Researcher: How does a nanobody grip a patch of nonpolar side chains bordered by acidic ones? That is the problem posed by this type II toxin-antitoxin system RelE/ParE family toxin from Hyphomicrobium sp.

The target is: MRIEFAAAAERELDEVVSYFEARRPGLGLAFAAEVASAVARIEQYPNARQSLSGGTRRCLLRKFEYGLVYQVRGDVATVYAVMHLRRRPTYWRSRLDTK

The starting nanobody is: EVQLVESGGGLVQAGGSLRLSCVASGIITDSMALAWYRQPPGNERDWVATIFFRNTFYADSVKGRFTVSRDNAKNTLYLQMNSLEPEDTATYYCWDNVRKIWGQGTLVTVSS

Modeller: All structures and binding outcomes here are computed predictions, not measurements. Numbering is sequential along each chain. The binder's CDR2 loop supplies most starting contacts, with F52, F53 and F57 against nonpolar parts of the target's helices and strand.

Researcher: What does F52M+N55I do to that loop?

Modeller: It is predicted to weaken binding. Methionine keeps target V35 and A36 but loses F5, L13 and V39. Isoleucine touches target E10 and L13 but lacks asparagine's hydrogen bond to the E10 backbone. Either loss could matter.

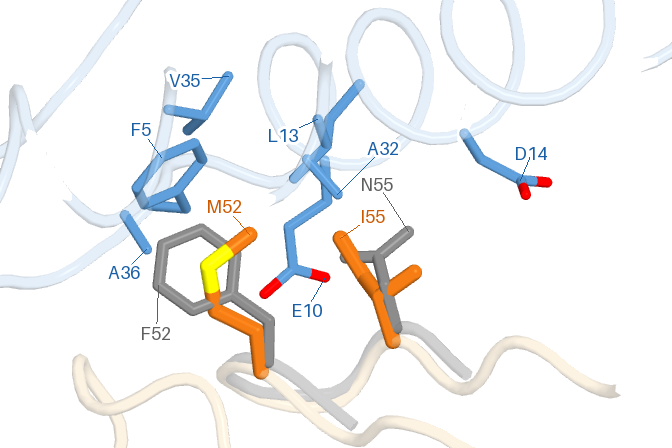
F52M+N55I, with old side chains gray, new ones orange, and target residues including E10, L13 and V35 blue. These views use one predicted model apiece and draw its polar contacts as dashes; only those that persist from model to model count as bonds in the text.

Researcher: And F53Y+F57Y?

Modeller: This pair is predicted to weaken binding greatly. Originally, F53 touches target I3, F5 and V39, and F57 touches target L13 and V17. Burying hydroxyls may be costly, but the variant cannot be placed reliably enough to tell.

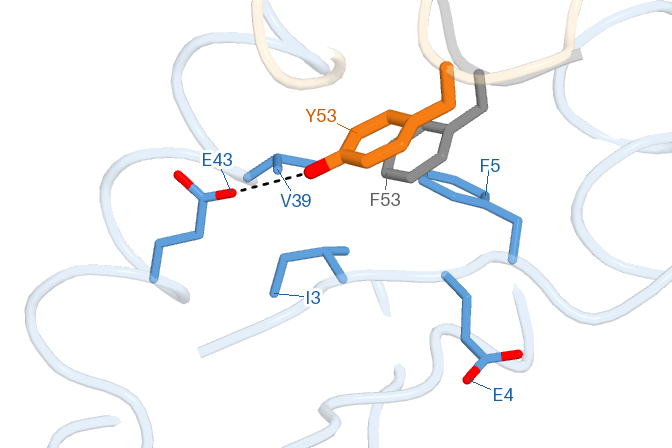
F53Y near target I3, F5 and V39.

Researcher: What about F57W?

Modeller: That change is predicted to strengthen binding greatly, giving a new working design. Tryptophan keeps target L13 and V17, reaches A32 and hydrogen-bonds to D14. Its broad ring and NH donor plausibly suit this boundary between nonpolar and acidic surface. Binder R54 also gains a backbone hydrogen bond to target E10, while binder N55 leaves target L13.

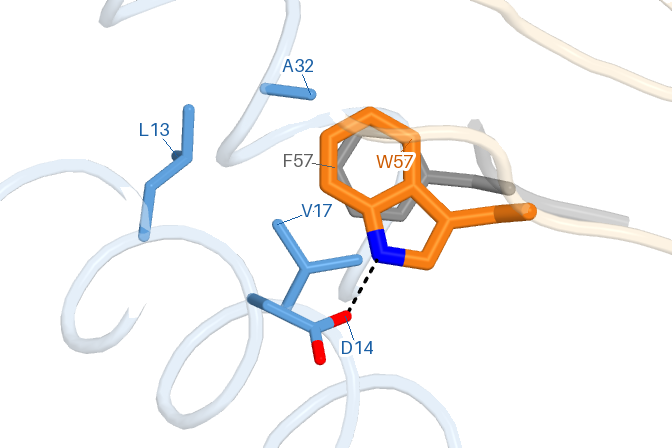
F57W with target L13, D14, V17 and A32.

Researcher: How does S31Y+F52V compare?

Modeller: It is predicted to weaken binding sharply. Position 31 trades a hydrogen bond to target E43 for contact with F5. Valine touches only target A32, whereas the working design's F52 covers target L13, V35 and A36. The binder shifts, and its R54 loses contacts with target E10.

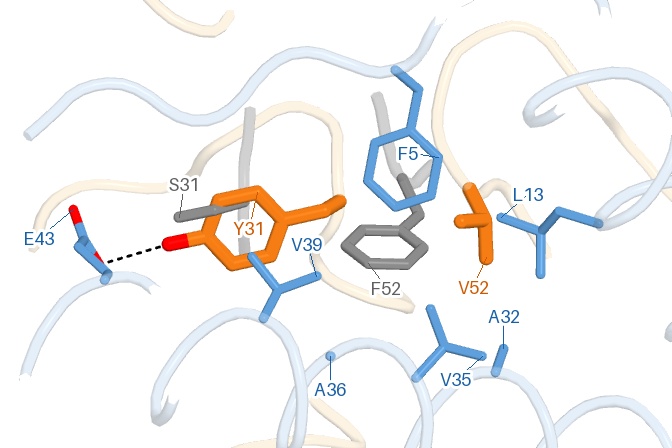
S31Y+F52V near target F5, A32, V35 and E43.

Researcher: What happens with M32S+N97D?

Modeller: Together they are predicted to strengthen binding, and both carry forward. Binder position 32 makes no lasting contact either way, and 97 still rests on target A33. Binder F53 gains target E4, but the contacts offer no clear explanation, and neither change can be credited alone.

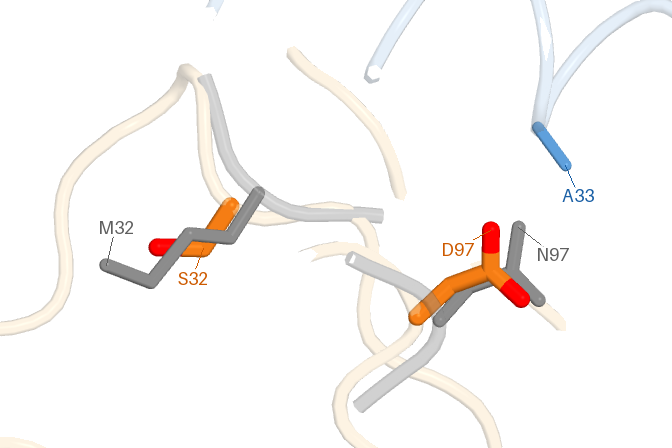
M32S+N97D with target A33.

Researcher: And F52W?

Modeller: Binding is predicted to weaken greatly. Phenylalanine fits against target L13, V35 and A36, while the variant has no dependable placement. Tryptophan may be the wrong shape for that space.

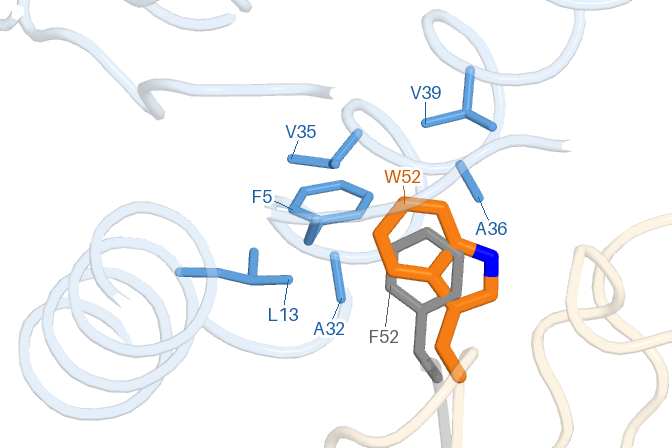
F52W among target L13, V35 and A36.

Researcher: What about F52L+W57G?

Modeller: This variant is predicted to weaken binding severely, and its docking is uncertain. It removes both the ring against target L13, V35 and A36 and the ring that hydrogen-bonds to D14, probably stripping away too much packing surface.

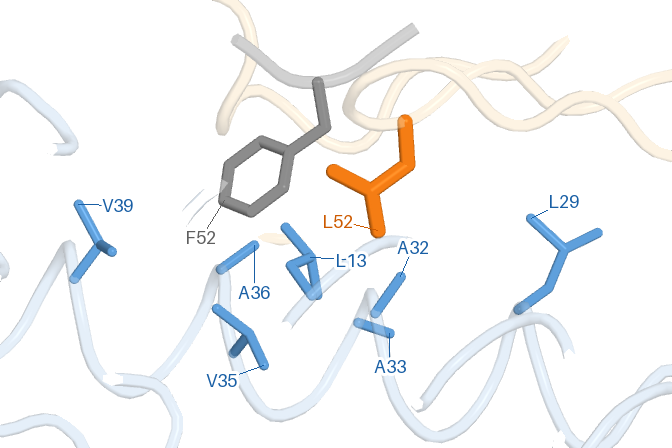
F52L near target L13, V35 and A36.

Researcher: What does A33M do in the binder's CDR1?

Modeller: It is predicted to strengthen binding and joins the working design. Alanine only grazes target A36, whereas methionine lies across target A32, A33 and A36. Those small helix residues seem to leave room for a long, flexible, nonpolar side chain.

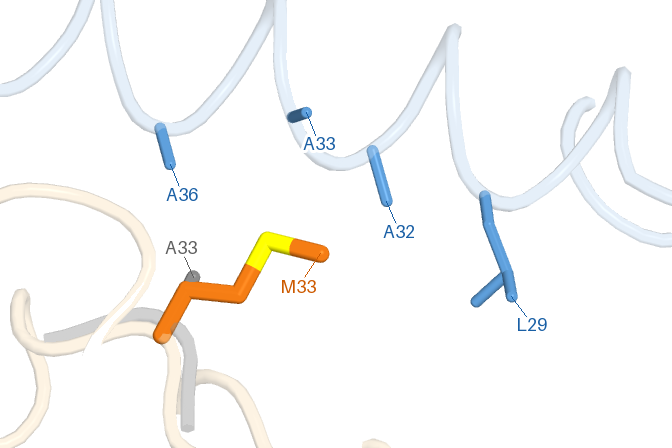
Binder A33M with target A32, A33 and A36.

Researcher: And F52Y+N55Y?

Modeller: These are predicted to weaken binding greatly. Position 52 exchanges target L13 for A32, and position 55 moves its hydrogen bonding from target E10 to D14. Binder F53 loses target I3 and V39, while binder D30 approaches target E10, possibly adding charge repulsion.

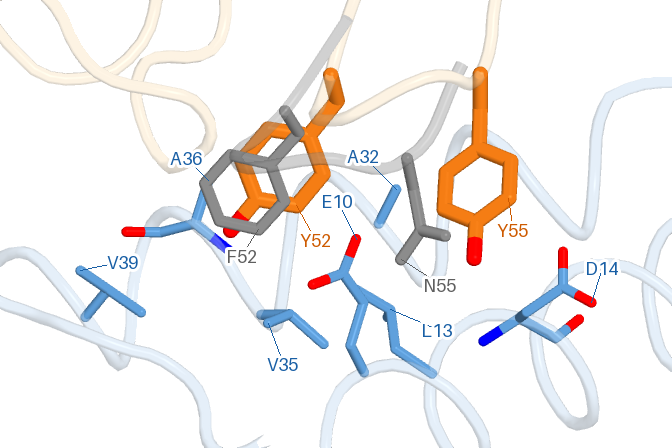
F52Y+N55Y with target E10, L13, D14 and A32.

Researcher: How does W57M fare?

Modeller: The prediction is much weaker binding. Methionine keeps target V17 and finds G28 and L29, but gives up L13, A32 and the D14 hydrogen bond. Binder N55 switches from target E10 to D14, and binder F53 loses target V39. Nonpolar character alone apparently cannot replace the ring.

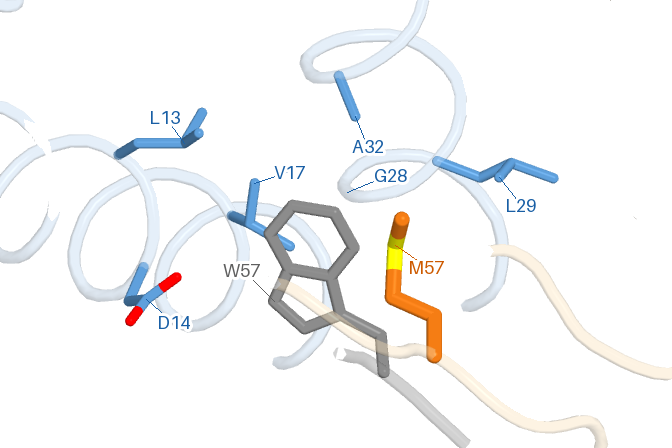
W57M near target D14, V17, G28 and L29.

Researcher: And S31A?

Modeller: Predicted binding is essentially unchanged, so serine stays. It now only brushes target I3, V39 and E43, and alanine brushes V39, suggesting the hydroxyl contributes little.

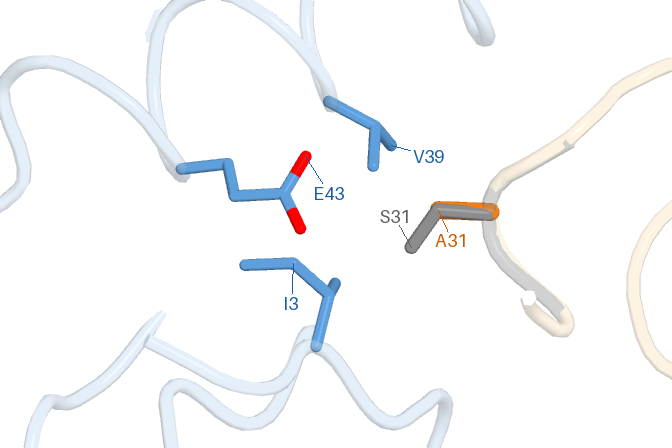
S31A with target I3, V39 and E43.

Researcher: What about R54H?

Modeller: It is predicted to leave binding about the same, and arginine remains. Histidine preserves the packing and backbone hydrogen bond with target E10, and replaces the salt bridge with another hydrogen bond. A full positive charge seems dispensable here.

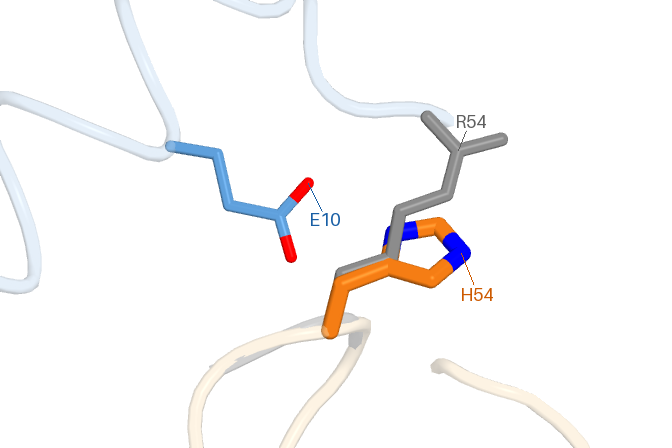
R54H beside target E10.

Researcher: What does M33K+F53H do?

Modeller: The combination is predicted to weaken binding. Lysine retains methionine's contacts with target A32, A33 and A36. Histidine keeps target I3 and F5 but loses V39, although binder F52 gains target F5 and V39. Added polarity at either position could be responsible.

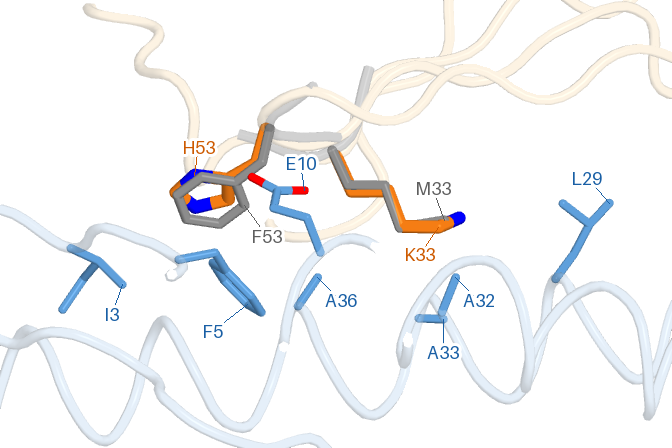
M33K+F53H near target I3, F5, A33 and A36.

Researcher: And F52Q?

Modeller: Glutamine is predicted to weaken binding greatly. It hydrogen-bonds to the target's A32 backbone but abandons L13, V35 and A36, and binder M33 also loses target A36. That bond seems poor compensation for the ring's packing.

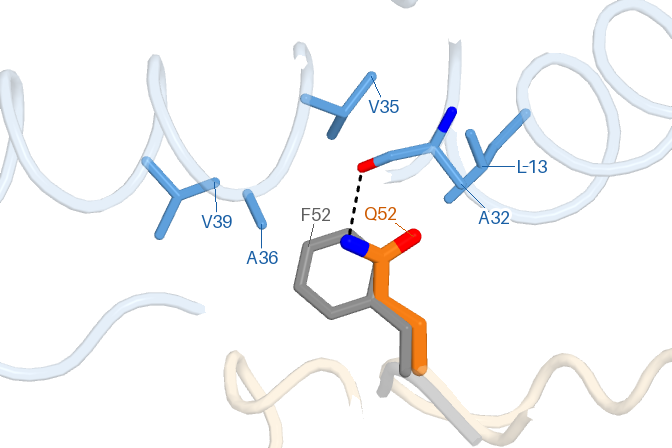
F52Q with target L13, A32, V35 and A36.

Researcher: How about T50D+F52W?

Modeller: Binding is predicted to weaken sharply. Aspartate presses a charged group toward target L29, which threonine only skims, and tryptophan trades target A36 for A32. Binder W47 loses target L29, and binder F53 moves from target I3 and V39 to E10 and L13, perhaps because the larger ring displaces its neighbor.

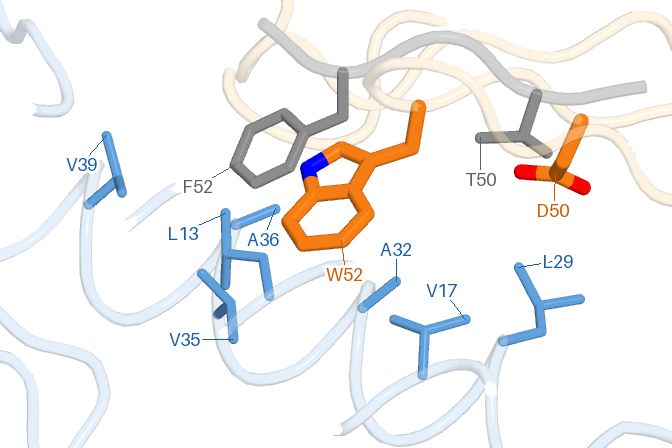
T50D+F52W near target L13, L29, A32 and V35.

Researcher: What does D97T do in CDR3?

Modeller: Predicted binding holds roughly steady, so aspartate stays. Threonine sits against target A33, which aspartate now hardly reaches, but the closer contact brings no evident benefit.

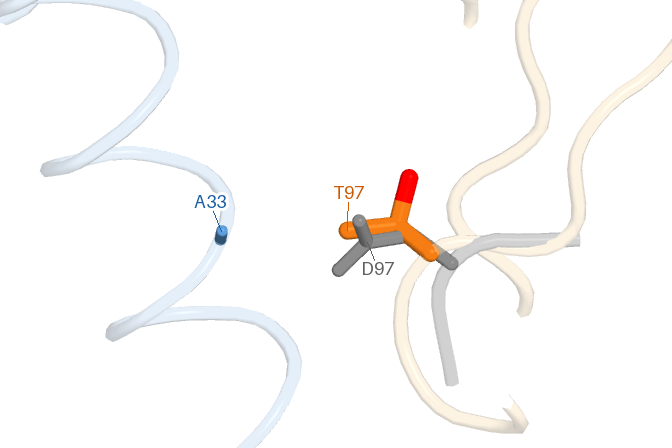
D97T beside target A33.

Researcher: And F52D+D97E?

Modeller: This variant is predicted to weaken binding severely, with no trustworthy arrangement of the complex. A charge facing target L13, V35 and A36 is probably costly, though the longer acid near target A33 could contribute.

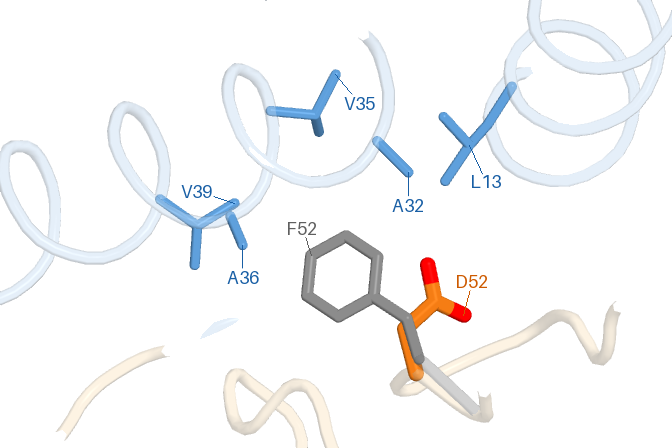
F52D, overlaid on the earlier design's pose, with target L13, V35 and A36.

Researcher: What about S31Q?

Modeller: No appreciable change in binding is predicted, and serine is retained. Glutamine makes fuller contact with target I3, V39 and E43, but the cost of burying its amide may offset that.

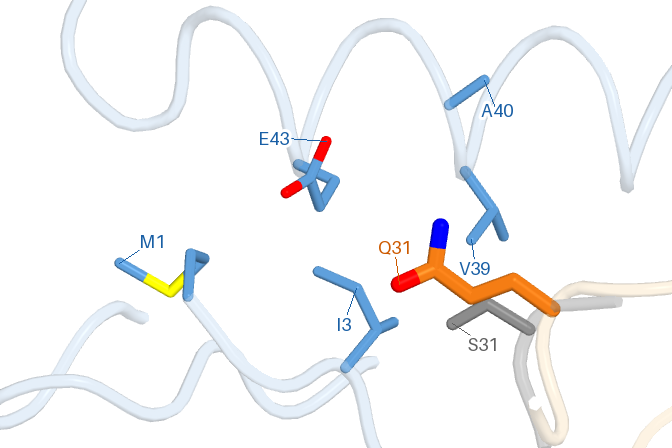
S31Q near target I3, V39 and E43.

Researcher: Which design comes out best overall?

Modeller: The one carrying M32S+A33M+F57W+N97D. Together these changes are predicted to strengthen binding greatly over the start, with a confidently modelled interface.

Its sequence is: EVQLVESGGGLVQAGGSLRLSCVASGIITDSSMLAWYRQPPGNERDWVATIFFRNTWYADSVKGRFTVSRDNAKNTLYLQMNSLEPEDTATYYCWDDVRKIWGQGTLVTVSS

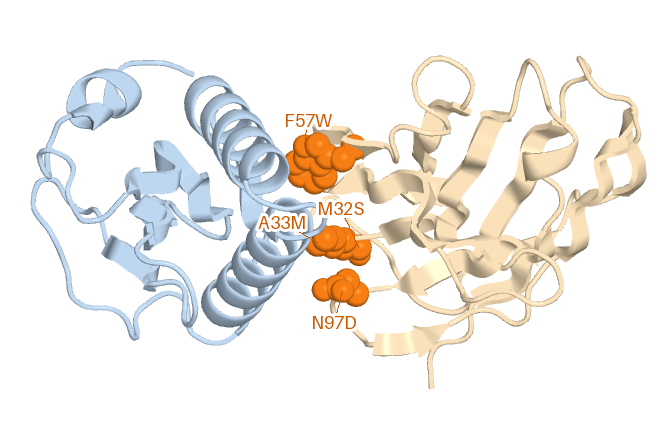
The final complex, with the target pale blue, the binder pale orange and side chains differing from the start as orange spheres.

Researcher: What does this target want from a binder?

Modeller: The predictions favor a closely fitted aromatic core: phenylalanine at 52 against target L13, V35 and A36, phenylalanine at 53 against target I3, F5 and V39, and tryptophan at 57, covering target L13, V17 and A32 while hydrogen-bonding to D14. They also favor a long nonpolar side chain, methionine, at binder position 33 over the target's alanines. Binder W47 and V98 add packing on target L29 and A36, respectively.

At the rim, binder positions 54 and 55 supply hydrogen bonds to target E10, with arginine or histidine serving at 54. Binder positions 31 and 97 tolerate the single changes tried without benefiting from them.

The predictions argue against shrinking binder W57, adding polar groups to the nonpolar core, or replacing binder F52. Every variant lacking that phenylalanine fares worse, although only tryptophan and glutamine are tested there alone.